Target, sporulation protein YyaC: MDILKISYNNLNAISKISEVLRDIVNEDTLIVCIGSDRVLADSLAPMIGSILEKSTIRNKIFGVLGDSIHALNLEQKIQAIKNNYPNSNIIAIDACISKISDKGTIIISNKPVKPGLGVDKKLLEVGDYSIVGIIGRNKYDIYDTSDPELILDLADVISKSLISILLEKEERMIV

Starting minibinder, 70 residues: MDEEDEDILKFFMALLEYVSEEYSEEDDDDDDGEKKKEKKKRKAELAALLLDLFEAFMARREKKKKKKKQ

Predicted structure:
Amino acid sequence: MDILKISYNNLNAISKISEVLRDIVNEDTLIVCIGSDRVLADSLAPMIGSILEKSTIRNKIFGVLGDSIHALNLEQKIQAIKNNYPNSNIIAIDACISKISDKGTIIISNKPVKPGLGVDKKLLEVGDYSIVGIIGRNKYDIYDTSDPELILDLADVISKSLISILLEKEERMIV
Amino acid sequence: MDEEDEDILKFFMALLEYVSEEYSEEDDDDDDGEKKKEKKKRKAELAALLLDLFEAFMARREKKKKKKKQ
């Protein structure tokens, strides 16, 4: 079920995303960013991961530029994460195409992402919750990589929203 | 240089080149100077973000090299 759909352009995007995330994430939440850092359109999630890793939040972050989680290593990386953190809440971050939602839409839901393609009999699902950035309408938009500003803007909004709420929660624990 | 490192560097160079383009001086001046200021501010914010990402990537690469020497 989609909890929030909002455009990155919305003047209140960060505050609305942070309000929704307040009930979803905490200091023990694992942030799993799924995407290849070799294709601009698929690099949204690892960009977010790198921004979060550079910030002062204490959450565990998986999938960053230079150490991304993608189709070739997905099963291995996800299995290792679940083995090491079997009871942790996971929020998955991914980029997606959509015929229904406009590009630039950020979707938060209580559904996992399904990044494995062509495996109808066995679907690898990642996350208890998800944040998805819509980057285009079809596969050709992904290969064209025609809008680097969109990718960077999406990454900026999503990362700022996560950092804002997670740092707020950390400050309350310290006091 | 590793083939993986080379691909990542090409990716960063392409993004840096994009955000480093001079702001186009348009003779077709928009009457809305506020939109122009907003775009310039936004481009500067994106450039700062991209430099932070590049710095984080380089730090990770340096840590990997130091561990190999041990």

The target site combines helical residues, including L40, M47, I51, E53, E149 and L152, with loops at D37–R38 and V64–S68. All structures and binding effects here are computed predictions, not experimental findings. Every mutation is in the binder, and each variant is compared with the baseline, the best design so far.

## Variant 1

Q: What follows from Y to L at position 18, D to R at 52 and F to L at 57?

A: Predicted binding is reduced. Position 18 lies in the binder's first helix, the others in its second. Neither design docks convincingly, so contacts cannot explain the difference.

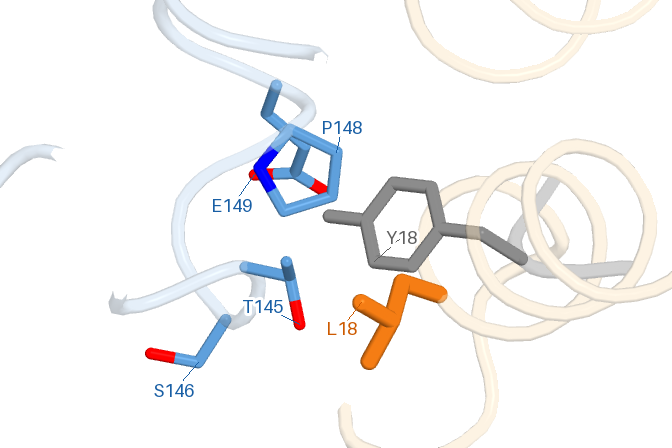
Y to L at position 18 near target P148 and E149, with the old side chain gray, the new orange and the target blue. Only one of the repeated predictions is pictured each time, with dashes for its possible hydrogen bonds; some don't hold up in repeat predictions, and the text doesn't count them.

## Variant 2

Q: How about L to A at position 53, in the second helix?

A: This variant is predicted to bind worse. Alanine offers less nonpolar surface, but without a reliable placement the cause stays open.

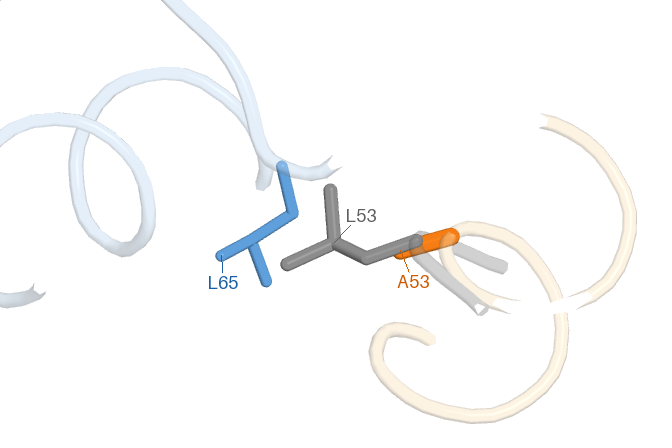
L to A at position 53 near target L65, with the old binder overlaid on the new pose.

## Variant 3

Q: What does F to N at position 11 do?

A: Predicted binding is improved, and this becomes the baseline. The binder now has a credible pose, with N11 hydrogen-bonding to the backbone of target D37 and R38 and resting against L40. A slimmer side chain may fit where a rigid ring does not.

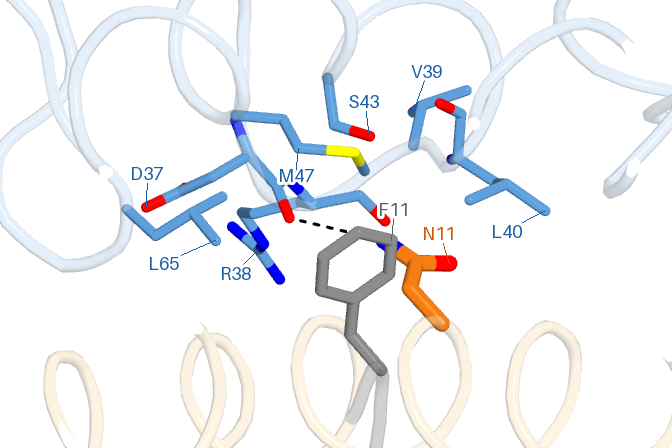
F to N at position 11 near target D37, R38 and L40.

## Variant 4

Q: And F to L at position 57, alone?

A: It is a poorer predicted binder. F57 lies against target G66, and with leucine the pose becomes uncertain. A broad ring probably suits the exposed backbone at glycine.

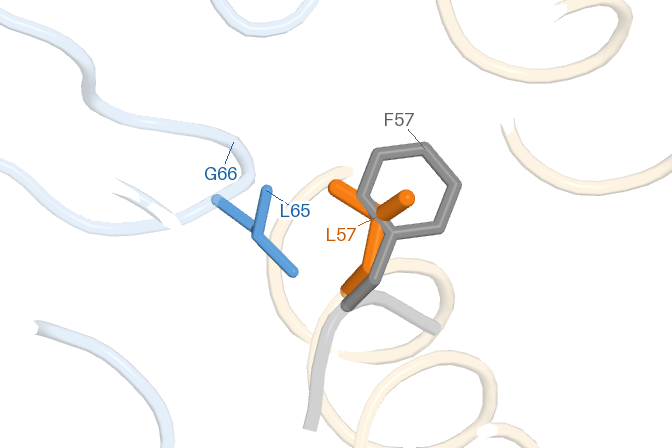
F to L at position 57 near target L65 and G66.

## Variant 5

Q: How does L to A at position 53 fare on this baseline?

A: Predicted binding is reduced again. L53 nestles against target M47, S50 and I51. Alanine is probably too short for this largely nonpolar patch, and no dependable pose remains.

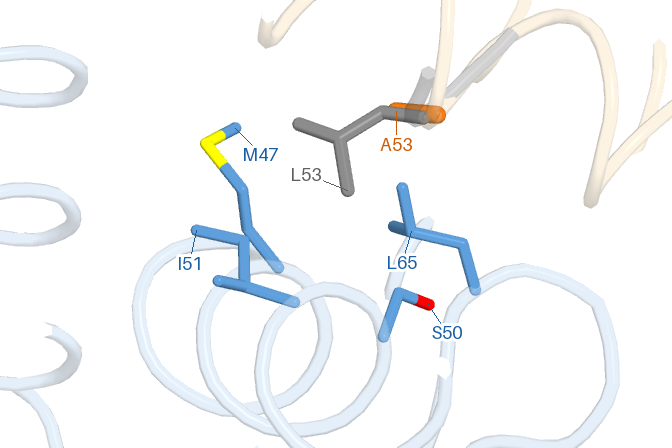
L to A at position 53 near target M47, S50 and I51, with the variant overlaid on the earlier pose.

## Variant 6

Q: Suppose we combine L to R at position 15, Y to F at 18 and R to Y at 60?

A: The variant is predicted to bind far worse, with no clear placement. In the baseline, L15 contacts target L40, P148 and L152, Y18 meets P148 and E149, and R60 forms salt bridges with E53 and D67. Burying a charge or losing those bridges could hurt, but neither is tested alone.

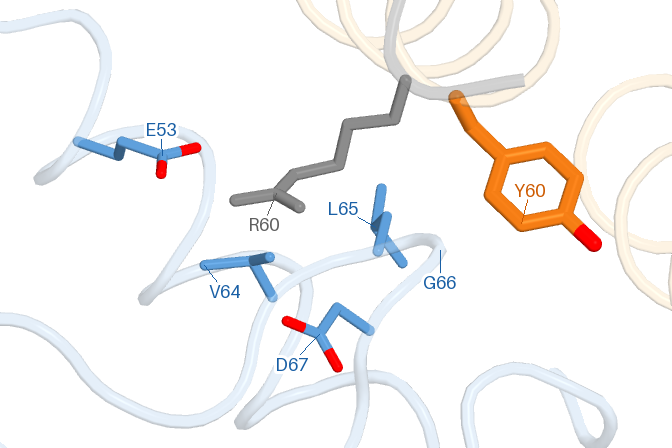
R to Y at position 60 near target E53, V64 and D67, with the variant overlaid on the earlier pose.

## Variant 7

Q: What about E to Y at position 3, R to K at 42 and L to I at 49?

A: Predicted binding is reduced, and the docking is uncertain. Beforehand, E3 grazes target R38, R42 pairs with D153 and D156, and L49 touches I51. The latter two mutations preserve chemical class but alter shape, which may matter, though we cannot single out a cause.

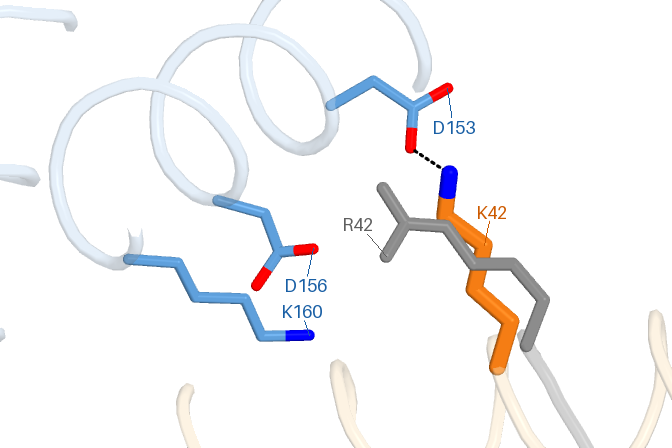
R to K at position 42 near target D153, D156 and K160.

## Variant 8

Q: Does D to E at position 52 matter?

A: Predicted binding is essentially unchanged, so D52 stays. Either acid leans on target K54, and the extra length brings no new partner.

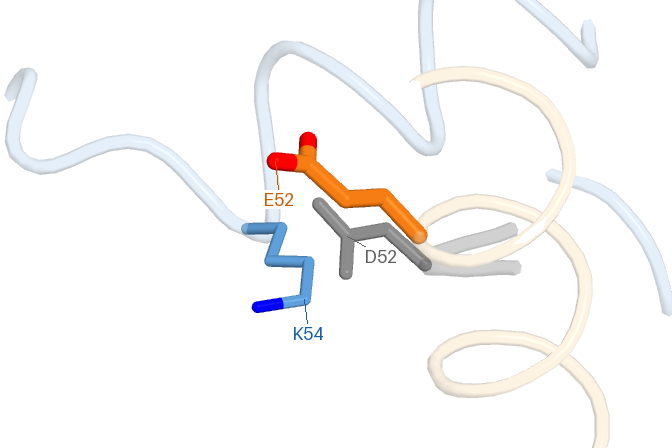
D to E at position 52 beside target K54.

## Variant 9

Q: What happens with L to F at position 49?

A: We get a better predicted binder and keep it. Leucine touches target I51, while phenylalanine also reaches L152, A155 and D156, plausibly filling space between target helices. Elsewhere, binder E3 and E55 gain salt bridges to target R38 and K54, though N11 loses its hydrogen bond to R38.

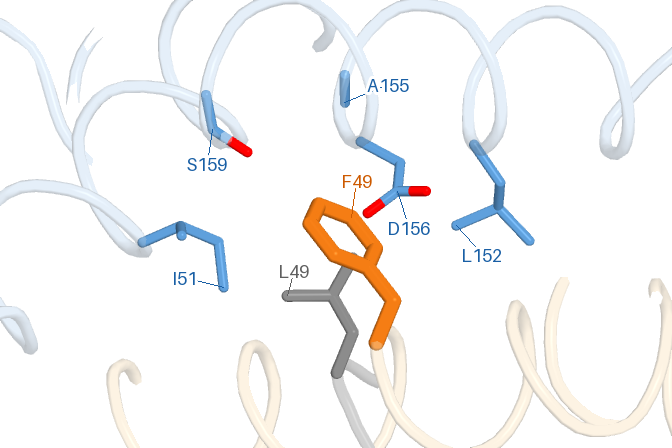
L to F at position 49 among target I51, L152, A155 and D156.

## Variant 10

Q: What comes of R to H at position 60, with K to R at both 63 and 64?

A: The trio is predicted to bind better and is carried forward. H60 gives up arginine's salt bridges with target E53 and D67 but lies against V64 and D67. R63 pairs with E53, where lysine had no lasting contact, and R64 preserves a hydrogen bond to the G66 backbone. The new pairing may offset the lost ones, but the credit is shared.

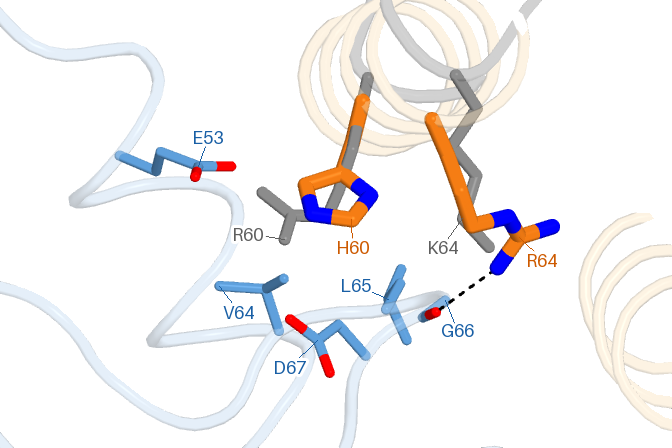
R to H at position 60 and K to R at 64 near target E53, V64, G66 and D67.

## Variant 11

Q: How does F to R at position 49 compare?

A: Predicted binding is sharply reduced, and the pose is no longer trustworthy. Although target D156 is nearby, the ring's other neighbours, I51, L152 and A155, are nonpolar and probably accommodate a charge poorly.

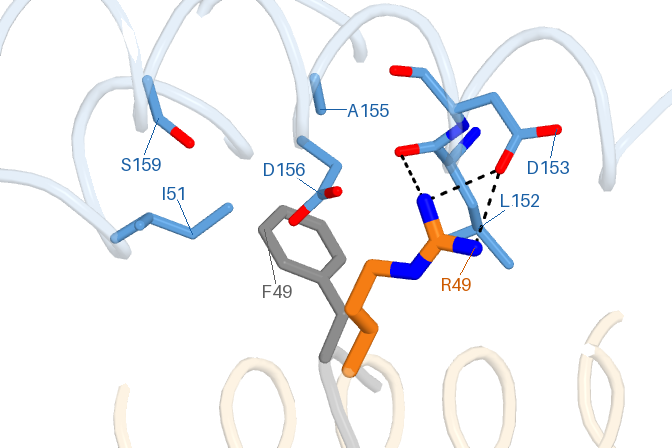
F to R at position 49 near target I51, L152, A155 and D156.

## Variant 12

Q: And N to P at position 11?

A: This is a much poorer predicted binder, without a settled pose. Proline cannot donate asparagine's hydrogen bond to the target D37 backbone. It also tends to disrupt helices, which may displace neighbouring contacts.

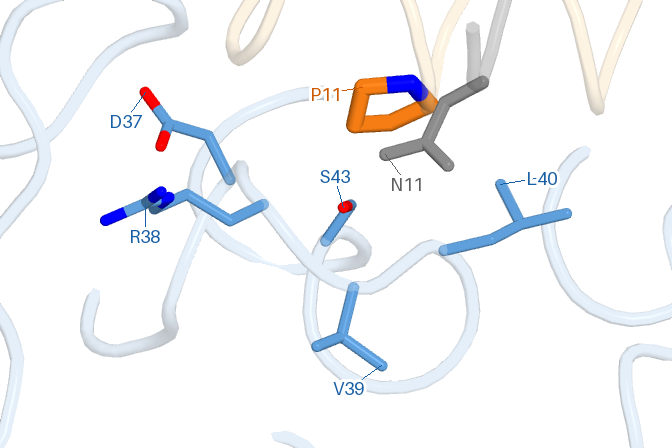
N to P at position 11 near target D37 and L40, with the variant overlaid on the earlier pose.

## Variant 13

Q: What if we reverse a charge, with E to K at position 22?

A: Predicted binding is improved, giving a new baseline. Glutamate has no stable partner, whereas lysine forms a salt bridge with target E149, likely suiting this acidic area. Binder Y23 and E4 gain hydrogen bonds to target E149 and S68 respectively, while R42 loses its bridge to D156.

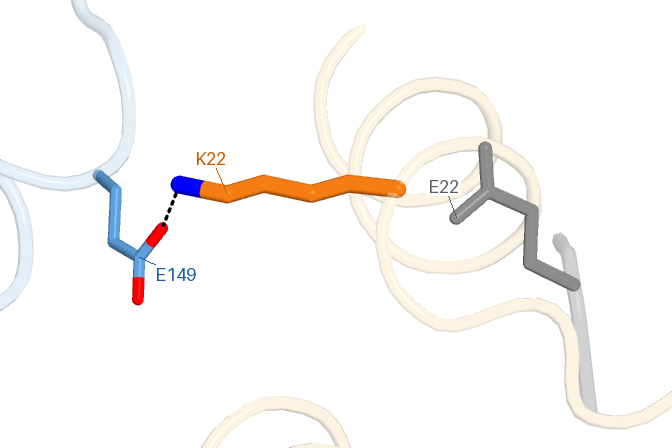
E to K at position 22 beside target E149, with the old binder overlaid on the new pose.

## Variant 14

Q: How do I to V at position 8 and N to M at 11 fare together?

A: The pair is predicted to bind better, and both stay. V8 touches target D37, as isoleucine does. M11 trades the hydrogen bond to D37 for contact with M47, keeping L40, while binder E4 gains hydrogen bonds to the backbone of target D67 and S68. Flexible methionine may fit where phenylalanine struggles, though its effect is not isolated.

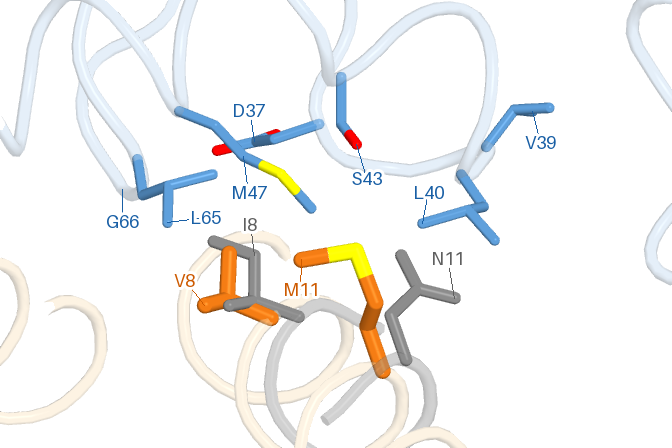
N to M at position 11 and I to V at 8 near target D37, L40 and M47.

## Variant 15

Q: What results from E to R at position 4, L to V at 50 and F to V at 57?

A: Predicted binding is greatly reduced, and the binder docks differently. E4 sits near like-charged target D37 but hydrogen-bonds to D67 and S68; R4 instead pairs with D153 and D156. V50 loses leucine's contact with target L152, and position 57 moves from target L65 and G66 to P148, E149 and L152. New salt bridges do not guarantee a better interface.

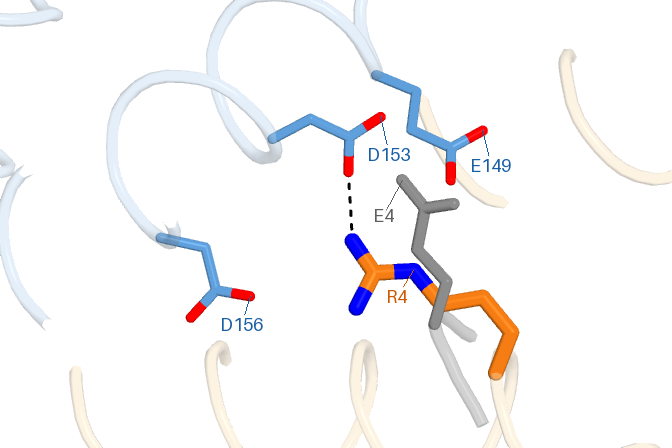
E to R at position 4 near target D153 and D156, with the old binder overlaid on the new pose.

## Variant 16

Q: What about E to H at position 45?

A: Predicted binding stays about level, so E45 remains. Glutamate makes no persistent contact, and histidine only brushes target D153, D156 and K160, suggesting a peripheral position.

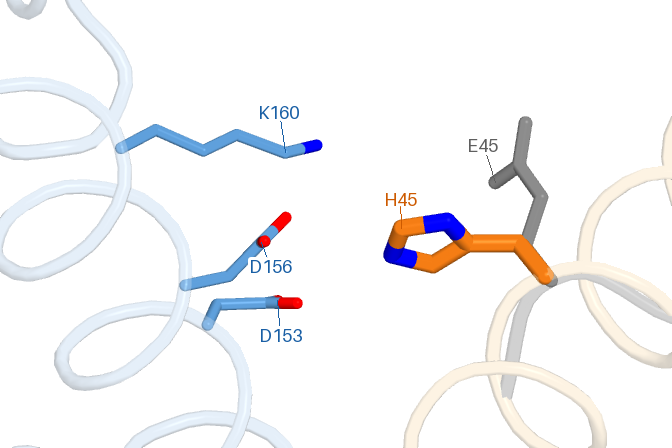
E to H at position 45 near target D153, D156 and K160.

## What the target wants

The best design is variant 14: MDEEDEDVLKMFMALLEYVSEKYSEEDDDDDDGEKKKEKKKRKAELAAFLLDLFEAFMAHRERRKKKKKQ

It carries V8, M11, K22, F49, H60, R63 and R64, has a confidently modelled interface, and is predicted to bind far better than the start.

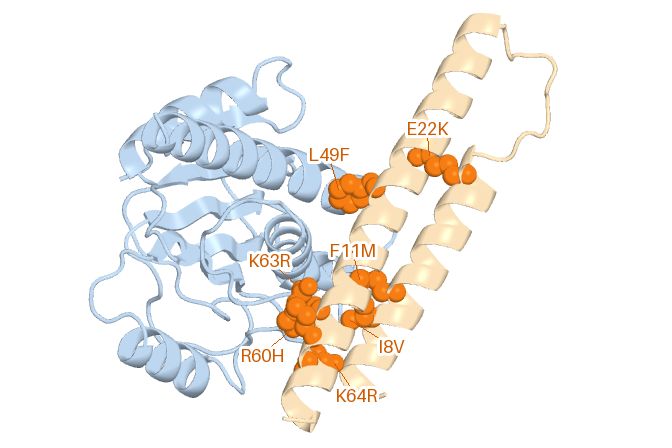
The final complex, with the target pale blue, the binder pale orange and side chains differing from the start as orange spheres.

The predictions favor a nonpolar centre on the binder. M11 and L15 cover target L40, F49 and L53 cover I51, and F57 lies along L65 and G66. Single mutations support an aromatic ring at 49 and 57, and leucine over alanine at 53.

Around that centre, they favor positive side chains facing target acids: K22 at E149, R42 at E149 and D153, and R63 at E53. Binder D7 and E55 answer target R38 and K54, while E4, H60 and R64 hydrogen-bond to the target's V64–S68 loop. Many of these roles rest on modelled contacts or combined mutations rather than isolated tests.

The predictions disfavor proline or phenylalanine at binder position 11, arginine at 49, and smaller side chains at 53 and 57.